Mutating a minibinder against the transcriptional regulator MraZ

The target is the transcriptional regulator MraZ from a Candidatus Manganitrophaceae bacterium.

Target sequence: MFIGQFTHTIDSKGRLSIPVKFREDINSKSKGTVFITTELDPCLVIYTIKEWKTLLERINNFPVMNQGVKAYRRLLFSRATECSLDKQGRILIPQNLREHAGLSGDTYLVGNDNKIEIWYPGKWDASESSAMESMNNIREELAKLGM

Starting binder sequence: PSRADLRDAINIYRFLRRNRDYYRQIPYMDPNDPEYDIWKYFKSMTDEEFDRALKEVLEFIRKFL

Here is the predicted structure of the unmutated complex.
Amino acid sequence: MFIGQFTHTIDSKGRLSIPVKFREDINSKSKGTVFITTELDPCLVIYTIKEWKTLLERINNFPVMNQGVKAYRRLLFSRATECSLDKQGRILIPQNLREHAGLSGDTYLVGNDNKIEIWYPGKWDASESSAMESMNNIREELAKLGM
Amino acid sequence: PSRADLRDAINIYRFLRRNRDYYRQIPYMDPNDPEYDIWKYFKSMTDEEFDRALKEVLEFIRKFL
């Protein structure tokens, strides 16, 4: 269970220190190994092995299965990378994932119950505005469809 | 239906809206490119198929509202 927001620094090689509170759960529940992937937001998401399997099962059984859901599932799988904590409690984030999230220097690690989000601070600040815009767009589209 | 399902559906909606035009604008992609499968799905999708896929996701979201 991941709770809290922390600021750490990613180095030029892509090493990011994981907060001690998060490391305890990763070590106890996942033997120091995690999956890192992207989602729609310009951030990275860290899952324990158990939570990764739960996500895959949930998407595989998603109540609506169409070409769009299949494309989303392929994105999650294609970008997923297995990583392990090193002796200093850091993970090495691959360059392609760092580029996707725009990670350099100061980096937010945000607990979200069953996952950890990794954000560039400027993109985190913008994400609340983007999320609210998405819900407004959903409400507008539903209204257009008489739904 | 769970809060996680709603969150997933919203993410899928956002994914569909953000990526439709981006991938459709790419006329060719190397089959060895990591994004080949996702490009192929969007490239082959007609407007009617996209609208149906989006509507189905929106209908699922509506059930939580």

Every structure and every change in binding described here comes from computation, not from measurement.

Mutant 1. Arg18Tyr replaces an arginine in the binder's first helix that hydrogen bonds to the backbone of target Leu40. With this mutation, the predicted verdict for binding is no change, and the starting design remains the running best. The tyrosine finds no lasting partner, which suggests that the hydrogen bond is worth little.

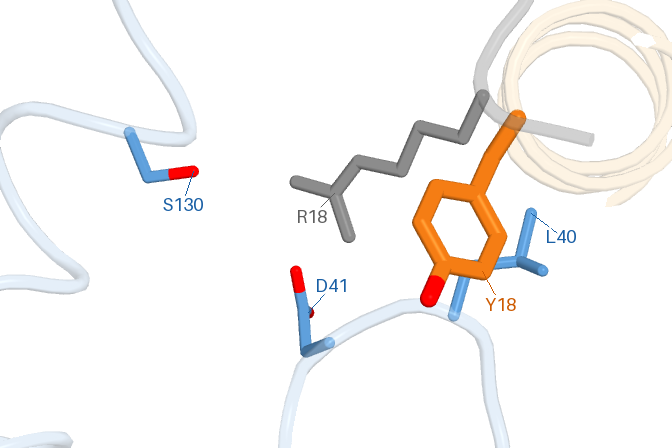
Arg18Tyr near target Leu40, Asp41 and Ser130, with the old side chain gray, the new one orange and target residues blue. Here and below, any dashes link polar atoms that lie close in one sampled model; the text follows the consensus of the predictions, so the two can differ.

Mutant 2. Tyr41Phe, Ala53Gln and Val57Ile come together. Tyr41, in the binder's second helix, lies against target Gln67, Lys70, Ala71 and Arg74. In the third helix, Ala53 makes a backbone hydrogen bond to target Asn66, which Val57 only grazes. The mutations render the binder stickier in the prediction, and this becomes the running best. Phe41 settles on target Gln67, Gly68 and Ala71, and Ile57 reaches target Val64. Gln53 adds hydrogen bonds to target Asn66 and the backbone of Gln67 and Gly68. Satisfying exposed backbone at the start of a target helix may help, though no single mutation can take the credit.

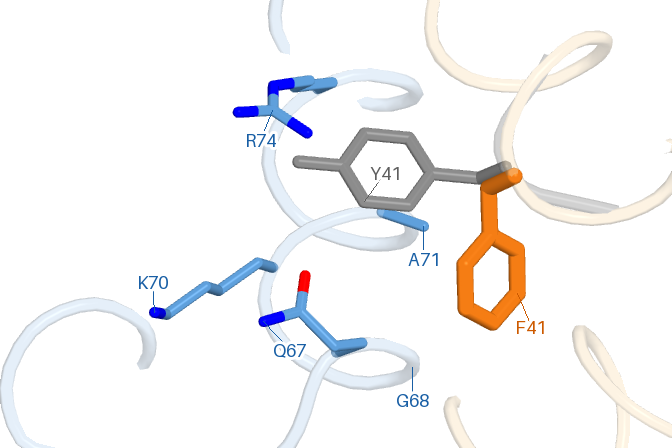
Tyr41Phe with target Gln67, Gly68, Lys70, Ala71 and Arg74.

Mutant 3. Asp5Glu lengthens an acidic side chain in the first helix that rests on target Pro63. Upon mutation, the complex is predicted to form about as readily, so the running best stands. Glu5 leans on target Arg58 instead, apparently trading one peripheral contact for another of similar value.

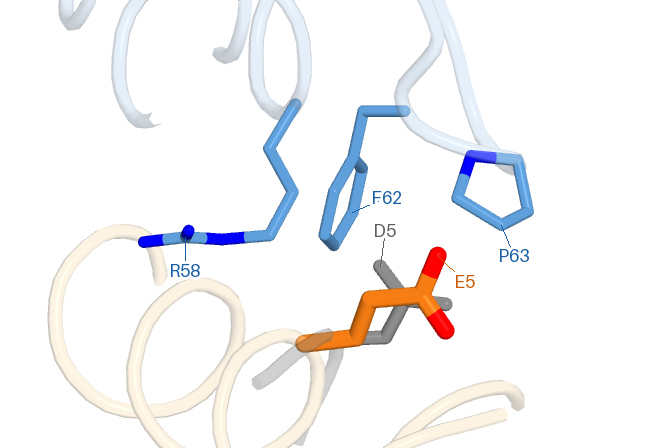
Asp5Glu with target Arg58, Phe62 and Pro63.

Mutant 4. Asn11Ser shortens a first-helix residue that touches target Tyr72. The resulting binder is a predicted hit comparable to the running best, and is not kept. Serine still reaches the tyrosine, so either small polar side chain seems adequate. Elsewhere, binder Gln53 loses a hydrogen bond to target Asn66 at no evident cost.

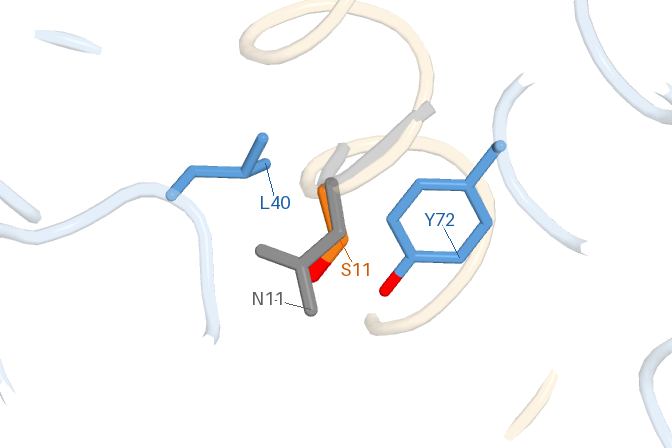
Asn11Ser with target Leu40 and Tyr72.

Mutant 5. Ile38Val removes a carbon from a second-helix residue that sits against target Arg74 and Leu75. The change helps predicted binding and enters the running best. Valine touches the same two residues, so the contacts do not explain the gain. Perhaps the smaller hydrophobic side chain lets the two helices fit together more comfortably.

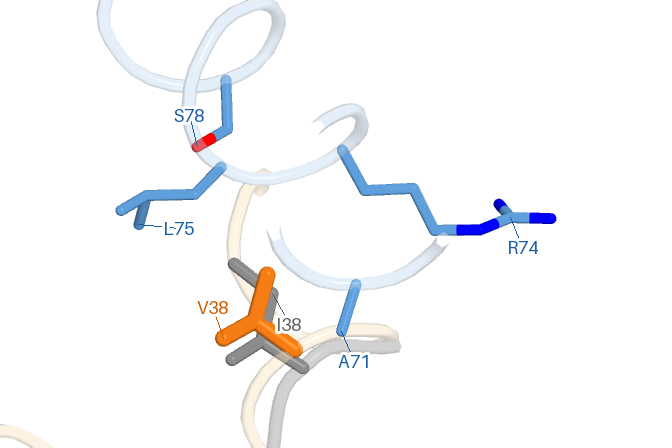
Ile38Val with target Ala71, Arg74, Leu75 and Ser78.

Mutant 6. This one combines Arg7Glu, Glu59Ala and Arg62Lys. Arg7, in the first helix, has no consistent partner. In the third helix, Glu59 touches target Met147, and Arg62 lies on target Leu142 and Met147. Together the mutations improve predicted affinity, and all three are carried forward. Glu7 also lacks a partner, and Ala59 hardly reaches the methionine. Lys62 keeps the arginine's contacts and adds a hydrogen bond to the backbone of target Met147, while binder Lys55 picks up target Leu145. A better hold on the target's C-terminal end is a plausible reason, but the contributions cannot be separated.

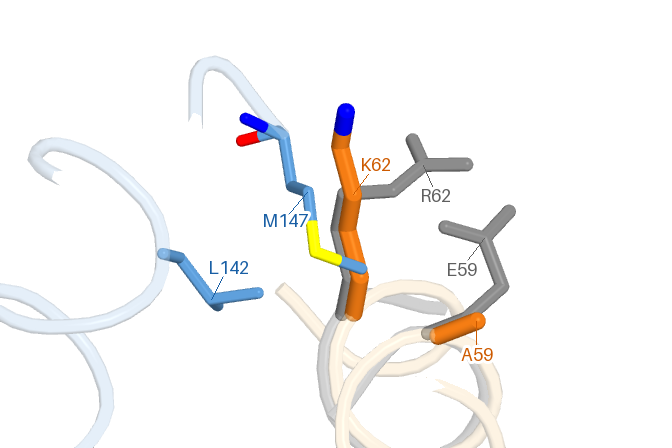
Arg62Lys and Glu59Ala with target Leu142 and Met147.

Mutant 7. The mutations are Asn11Met, Arg14Met and Leu58Ile. Asn11 now only brushes target Leu40 and Tyr72. Arg14, also in the first helix, touches target Leu40, forms a salt bridge with Asp41 and hydrogen bonds to Ser134. Leu58, in the third helix, rests on target Ile138, Glu141 and Leu142. With these three, the predicted verdict is impairment, and the running best stays. Both methionines touch target Leu40, Met14 also reaches Ile138, and Ile58 shifts to Leu145 and Met147. Methionine cannot replace the arginine's charge pairing or hydrogen bond, which may account for the loss, although the shift at binder position 58 could also matter.

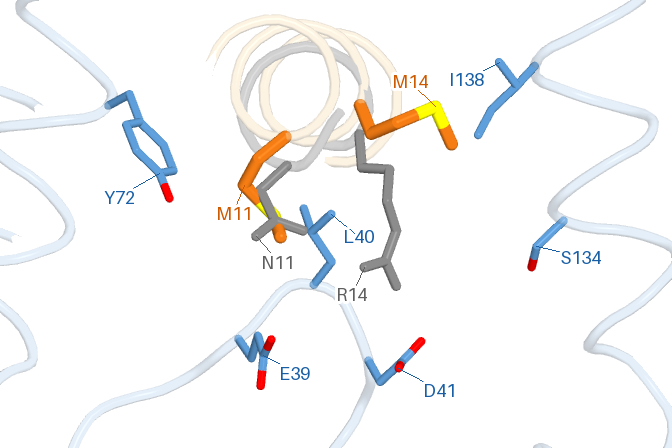
Arg14Met and Asn11Met with target Glu39, Leu40, Asp41, Tyr72, Ser134 and Ile138.

Mutant 8. Asp37Glu extends a second-helix residue that touches target Arg74. It leaves the modelled binder no more or less sticky, and is set aside. Glutamate keeps both the charge and the contact, so length appears to matter little here.

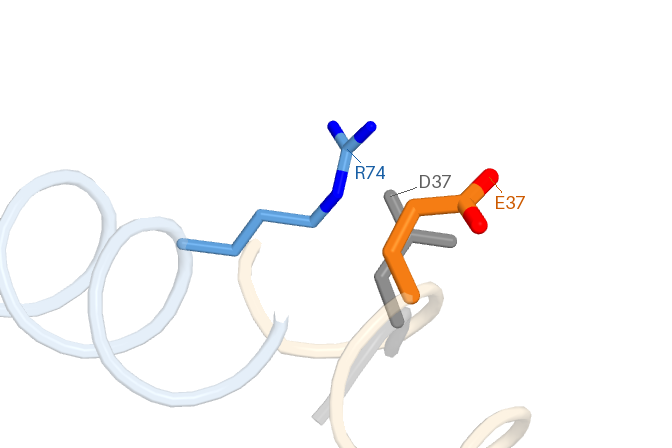
Asp37Glu beside target Arg74.

Mutant 9. Leu16Trp, Glu35Gln and Glu56Gln arrive together. Leu16, in the first helix, lightly touches target Gly68. Glu35, in the loop before the second helix, forms a salt bridge with target Arg79, and Glu56, in the third helix, hydrogen bonds to target Asn66. Upon these mutations, the complex is predicted to form far less readily, and none is kept. Gln56 preserves its hydrogen bond, but neutral Gln35 loses the salt bridge, and Trp16 presses on the glycine. Lost charge pairing and a bulky ring close to the target's backbone are both reasonable suspects.

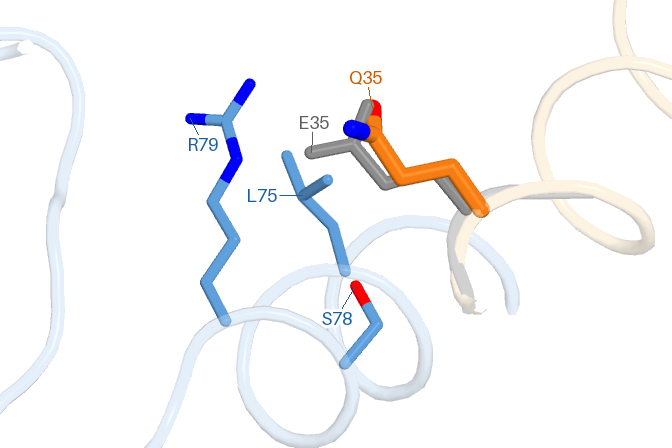
Glu35Gln with target Leu75, Ser78 and Arg79.

Mutant 10. Ile10Val trims a first-helix residue lying on target Met135 and Ile138. This binder is predicted to be a comparable hit to the running best, which it does not replace. Valine retains only Ile138, while binder Glu7 gains a salt bridge to target Lys115. The methionine contact may be dispensable, or the new bridge may offset its loss.

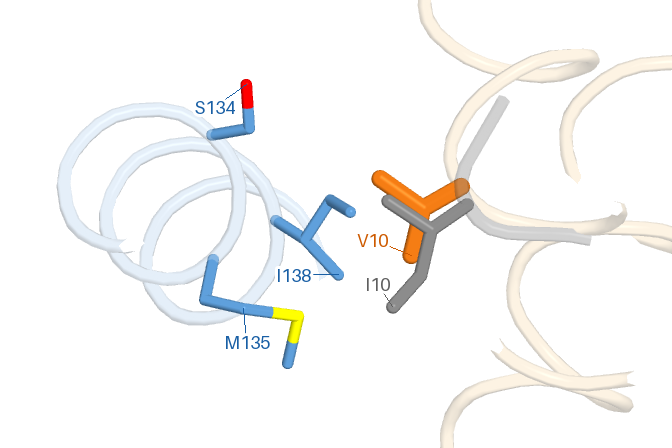
Ile10Val with target Ser134, Met135 and Ile138.

Mutant 11. Asp5Glu returns with Tyr23Ala and Phe41Asn. Asp5 touches target Pro63, Tyr23 in the first helix hydrogen bonds to target Arg79, and Phe41 covers target Gln67, Gly68 and Ala71. The combined change hurts predicted binding and is dropped. Ala23 loses touch with the target, Glu5 and Asn41 make only glancing contacts, and binder Asp37 and Val38 come away from target Arg74. Since Asp5Glu alone is neutral on an earlier design, the likelier cause is the removal of one or both aromatic rings.

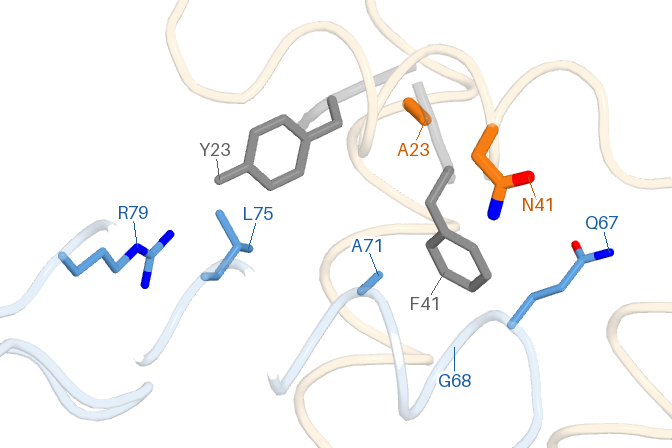
Phe41Asn and Tyr23Ala with target Gln67, Gly68, Ala71, Leu75 and Arg79.

Mutant 12. Here the mutations are Phe15Tyr, Phe41Met and Lys55Glu. Phe15, in the first helix, nestles among target Leu40, Ala71, Tyr72 and Leu75. Phe41 covers target Gln67, Gly68 and Ala71, and Lys55, in the third helix, touches target Leu145. The set weakens predicted affinity, so the running best holds. Tyr15 hydrogen bonds to the backbone of target Thr38 and Leu40 but leaves Ala71 and Leu75. Met41 keeps only target Ala71, and Glu55 scarcely meets Leu145. The new hydrogen bonds seem not to repay the packing lost across all three positions.

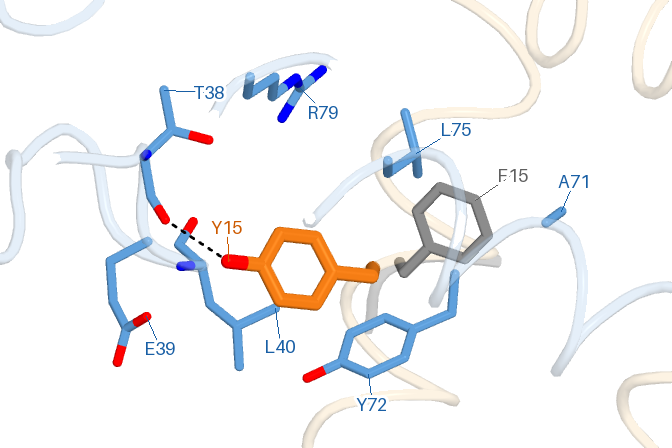
Phe15Tyr with target Thr38, Glu39, Leu40, Ala71, Tyr72 and Leu75.

Mutant 13. Phe15Tyr now accompanies Leu16Glu and Glu35Tyr. Beforehand, Phe15 occupies its hydrophobic site, Leu16 skims target Gly68, and Glu35 pairs with target Arg79. With these introduced, the predicted verdict is severe impairment, and the mutant is discarded. This time Tyr15 keeps the phenylalanine's neighbors, but Tyr35 gives up the salt bridge and Glu16 lies against the glycine. Placing a hydroxyl and a charge in largely nonpolar surroundings could be costly, as could losing the bridge.

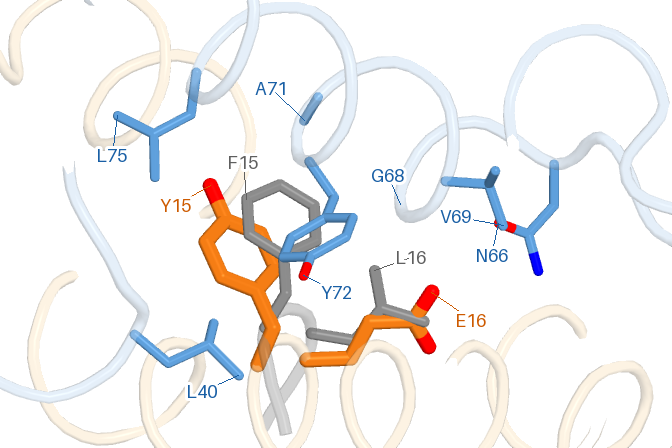
Phe15Tyr and Leu16Glu with target Leu40, Gly68, Ala71, Tyr72 and Leu75.

Mutant 14. Tyr13His, Pro34Met and Ala59Gln are tried together. Tyr13, in the first helix, rests on target Ile138 and hydrogen bonds to Glu141. The binder's loop residue Pro34 touches target Ser78, and Ala59 is just within reach of target Met147. The mutations make the modelled binder less sticky and are not retained. His13 and Met34 keep the old contacts, and Gln59 meets the methionine more fully, so the contacts offer no explanation. A loop loosened by losing its proline is one possibility.

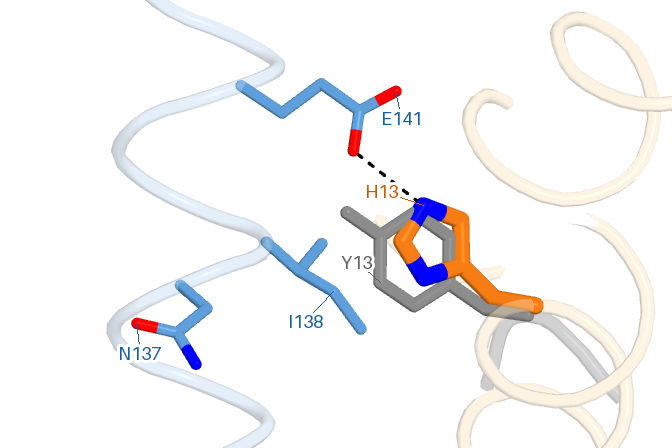
Tyr13His with target Asn137, Ile138 and Glu141.

Mutant 15. Leu16Val, Arg17His and Asn19Leu all fall in the first helix. Leu16 grazes target Gly68, Arg17 forms a salt bridge with target Glu141, and Asn19 lightly touches target Leu40. Upon these mutations, the complex is expected to form much less readily, leaving the running best in place. Val16 and Leu19 make fuller contact with those neighbors, but His17 has no partner, and binder Tyr13 also loses its hydrogen bond to target Glu141. Abandoning that glutamate may be the cause. However, mutants 9, 13 and 15 all replace Leu16 as well as breaking a salt bridge, so the two explanations remain entangled.

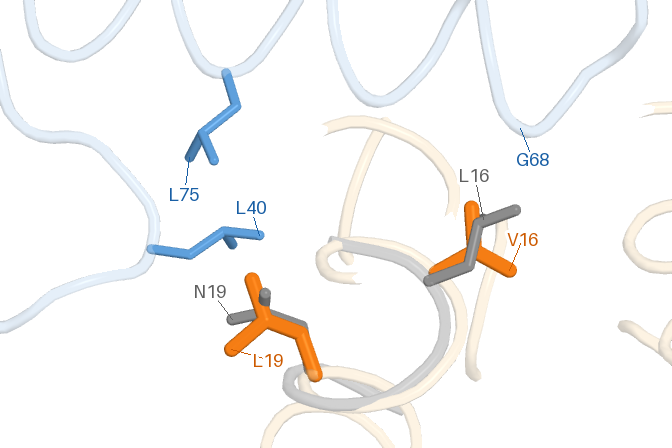
Leu16Val and Asn19Leu with target Leu40, Gly68 and Leu75.

Mutant 16. Asp8Glu lengthens a first-helix residue that forms a salt bridge with target Arg58 and touches Ile59 and Phe62. This binder is a weaker predicted hit than the running best, and is passed over. Glu8 keeps the bridge and even adds a hydrogen bond to target Tyr72, so the contacts alone do not explain the loss. The longer side chain may be strained, or may push its charge too far among nonpolar residues.

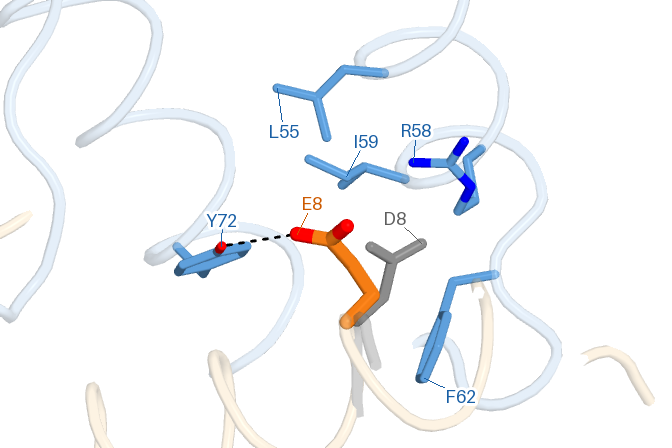
Asp8Glu with target Leu55, Arg58, Ile59, Phe62 and Tyr72.

Mutant 17. Arg18Glu reverses the charge of a first-helix residue that, in the running best, forms a salt bridge with target Asp41. The change helps predicted binding and becomes the running best. Glu18 only brushes target Leu40 and Ser134, so its target contacts do not account for the gain. Since tyrosine here is neutral on the starting design, merely removing the arginine seems insufficient. Glutamate might instead steady the binder's helix by pairing with its own Arg14.

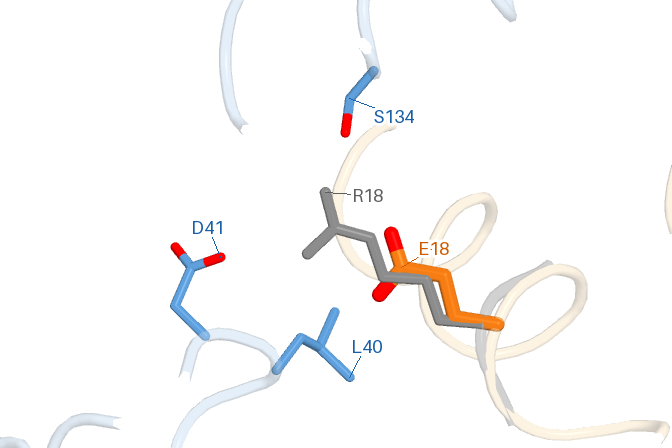
Arg18Glu with target Leu40, Asp41 and Ser134.

Mutant 17 is the best design overall, predicted to bind far better than the start and with a confidently modelled interface. It carries Arg7Glu, Arg18Glu, Ile38Val, Tyr41Phe, Ala53Gln, Val57Ile, Glu59Ala and Arg62Lys.

Final binder sequence: PSRADLEDAINIYRFLRENRDYYRQIPYMDPNDPEYDVWKFFKSMTDEEFDRQLKEILAFIKKFL

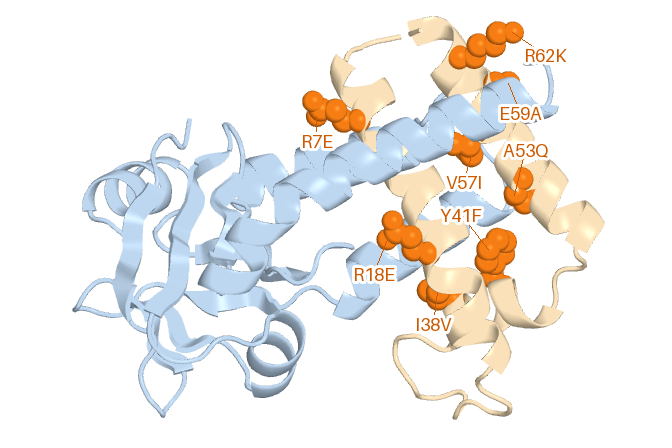
The whole final complex, with the target pale blue, the binder pale orange and side chains that differ from the start as orange spheres.

The predictions favor a binder with a hydrophobic center. Binder Ile12 and Phe15 cover the target surface around Leu40, Phe62, Tyr72 and Leu75, and Phe60 lies on the target's Phe62 to Val64 loop. Binder Val38 and Phe41 lie along the target helix bearing Ala71, while Ile10, Tyr13, Leu58 and Ile61 meet the one bearing Ile138. Of these, only Val38 has an isolated gain behind it, and Ile12, Phe60 and Ile61 are never varied.

Around that center, the favored designs keep complementary charges: binder Asp8 with target Arg58, Arg14 with Asp41, Arg17 with Glu141, and Glu35 with Arg79. They also offer Gln53 to the backbone of target Gln67 and Gly68, and Lys62 to target Met147. Binder position 18 does best with glutamate despite making little contact, and positions 5, 10, 11 and 37 tolerate conservative swaps.

The predictions argue against lengthening binder Asp8. With less certainty, because these mutations come in groups, they also argue against replacing Leu16, adding a hydroxyl to Phe15, removing the ring at position 41, or breaking the salt bridges at positions 14, 17 and 35.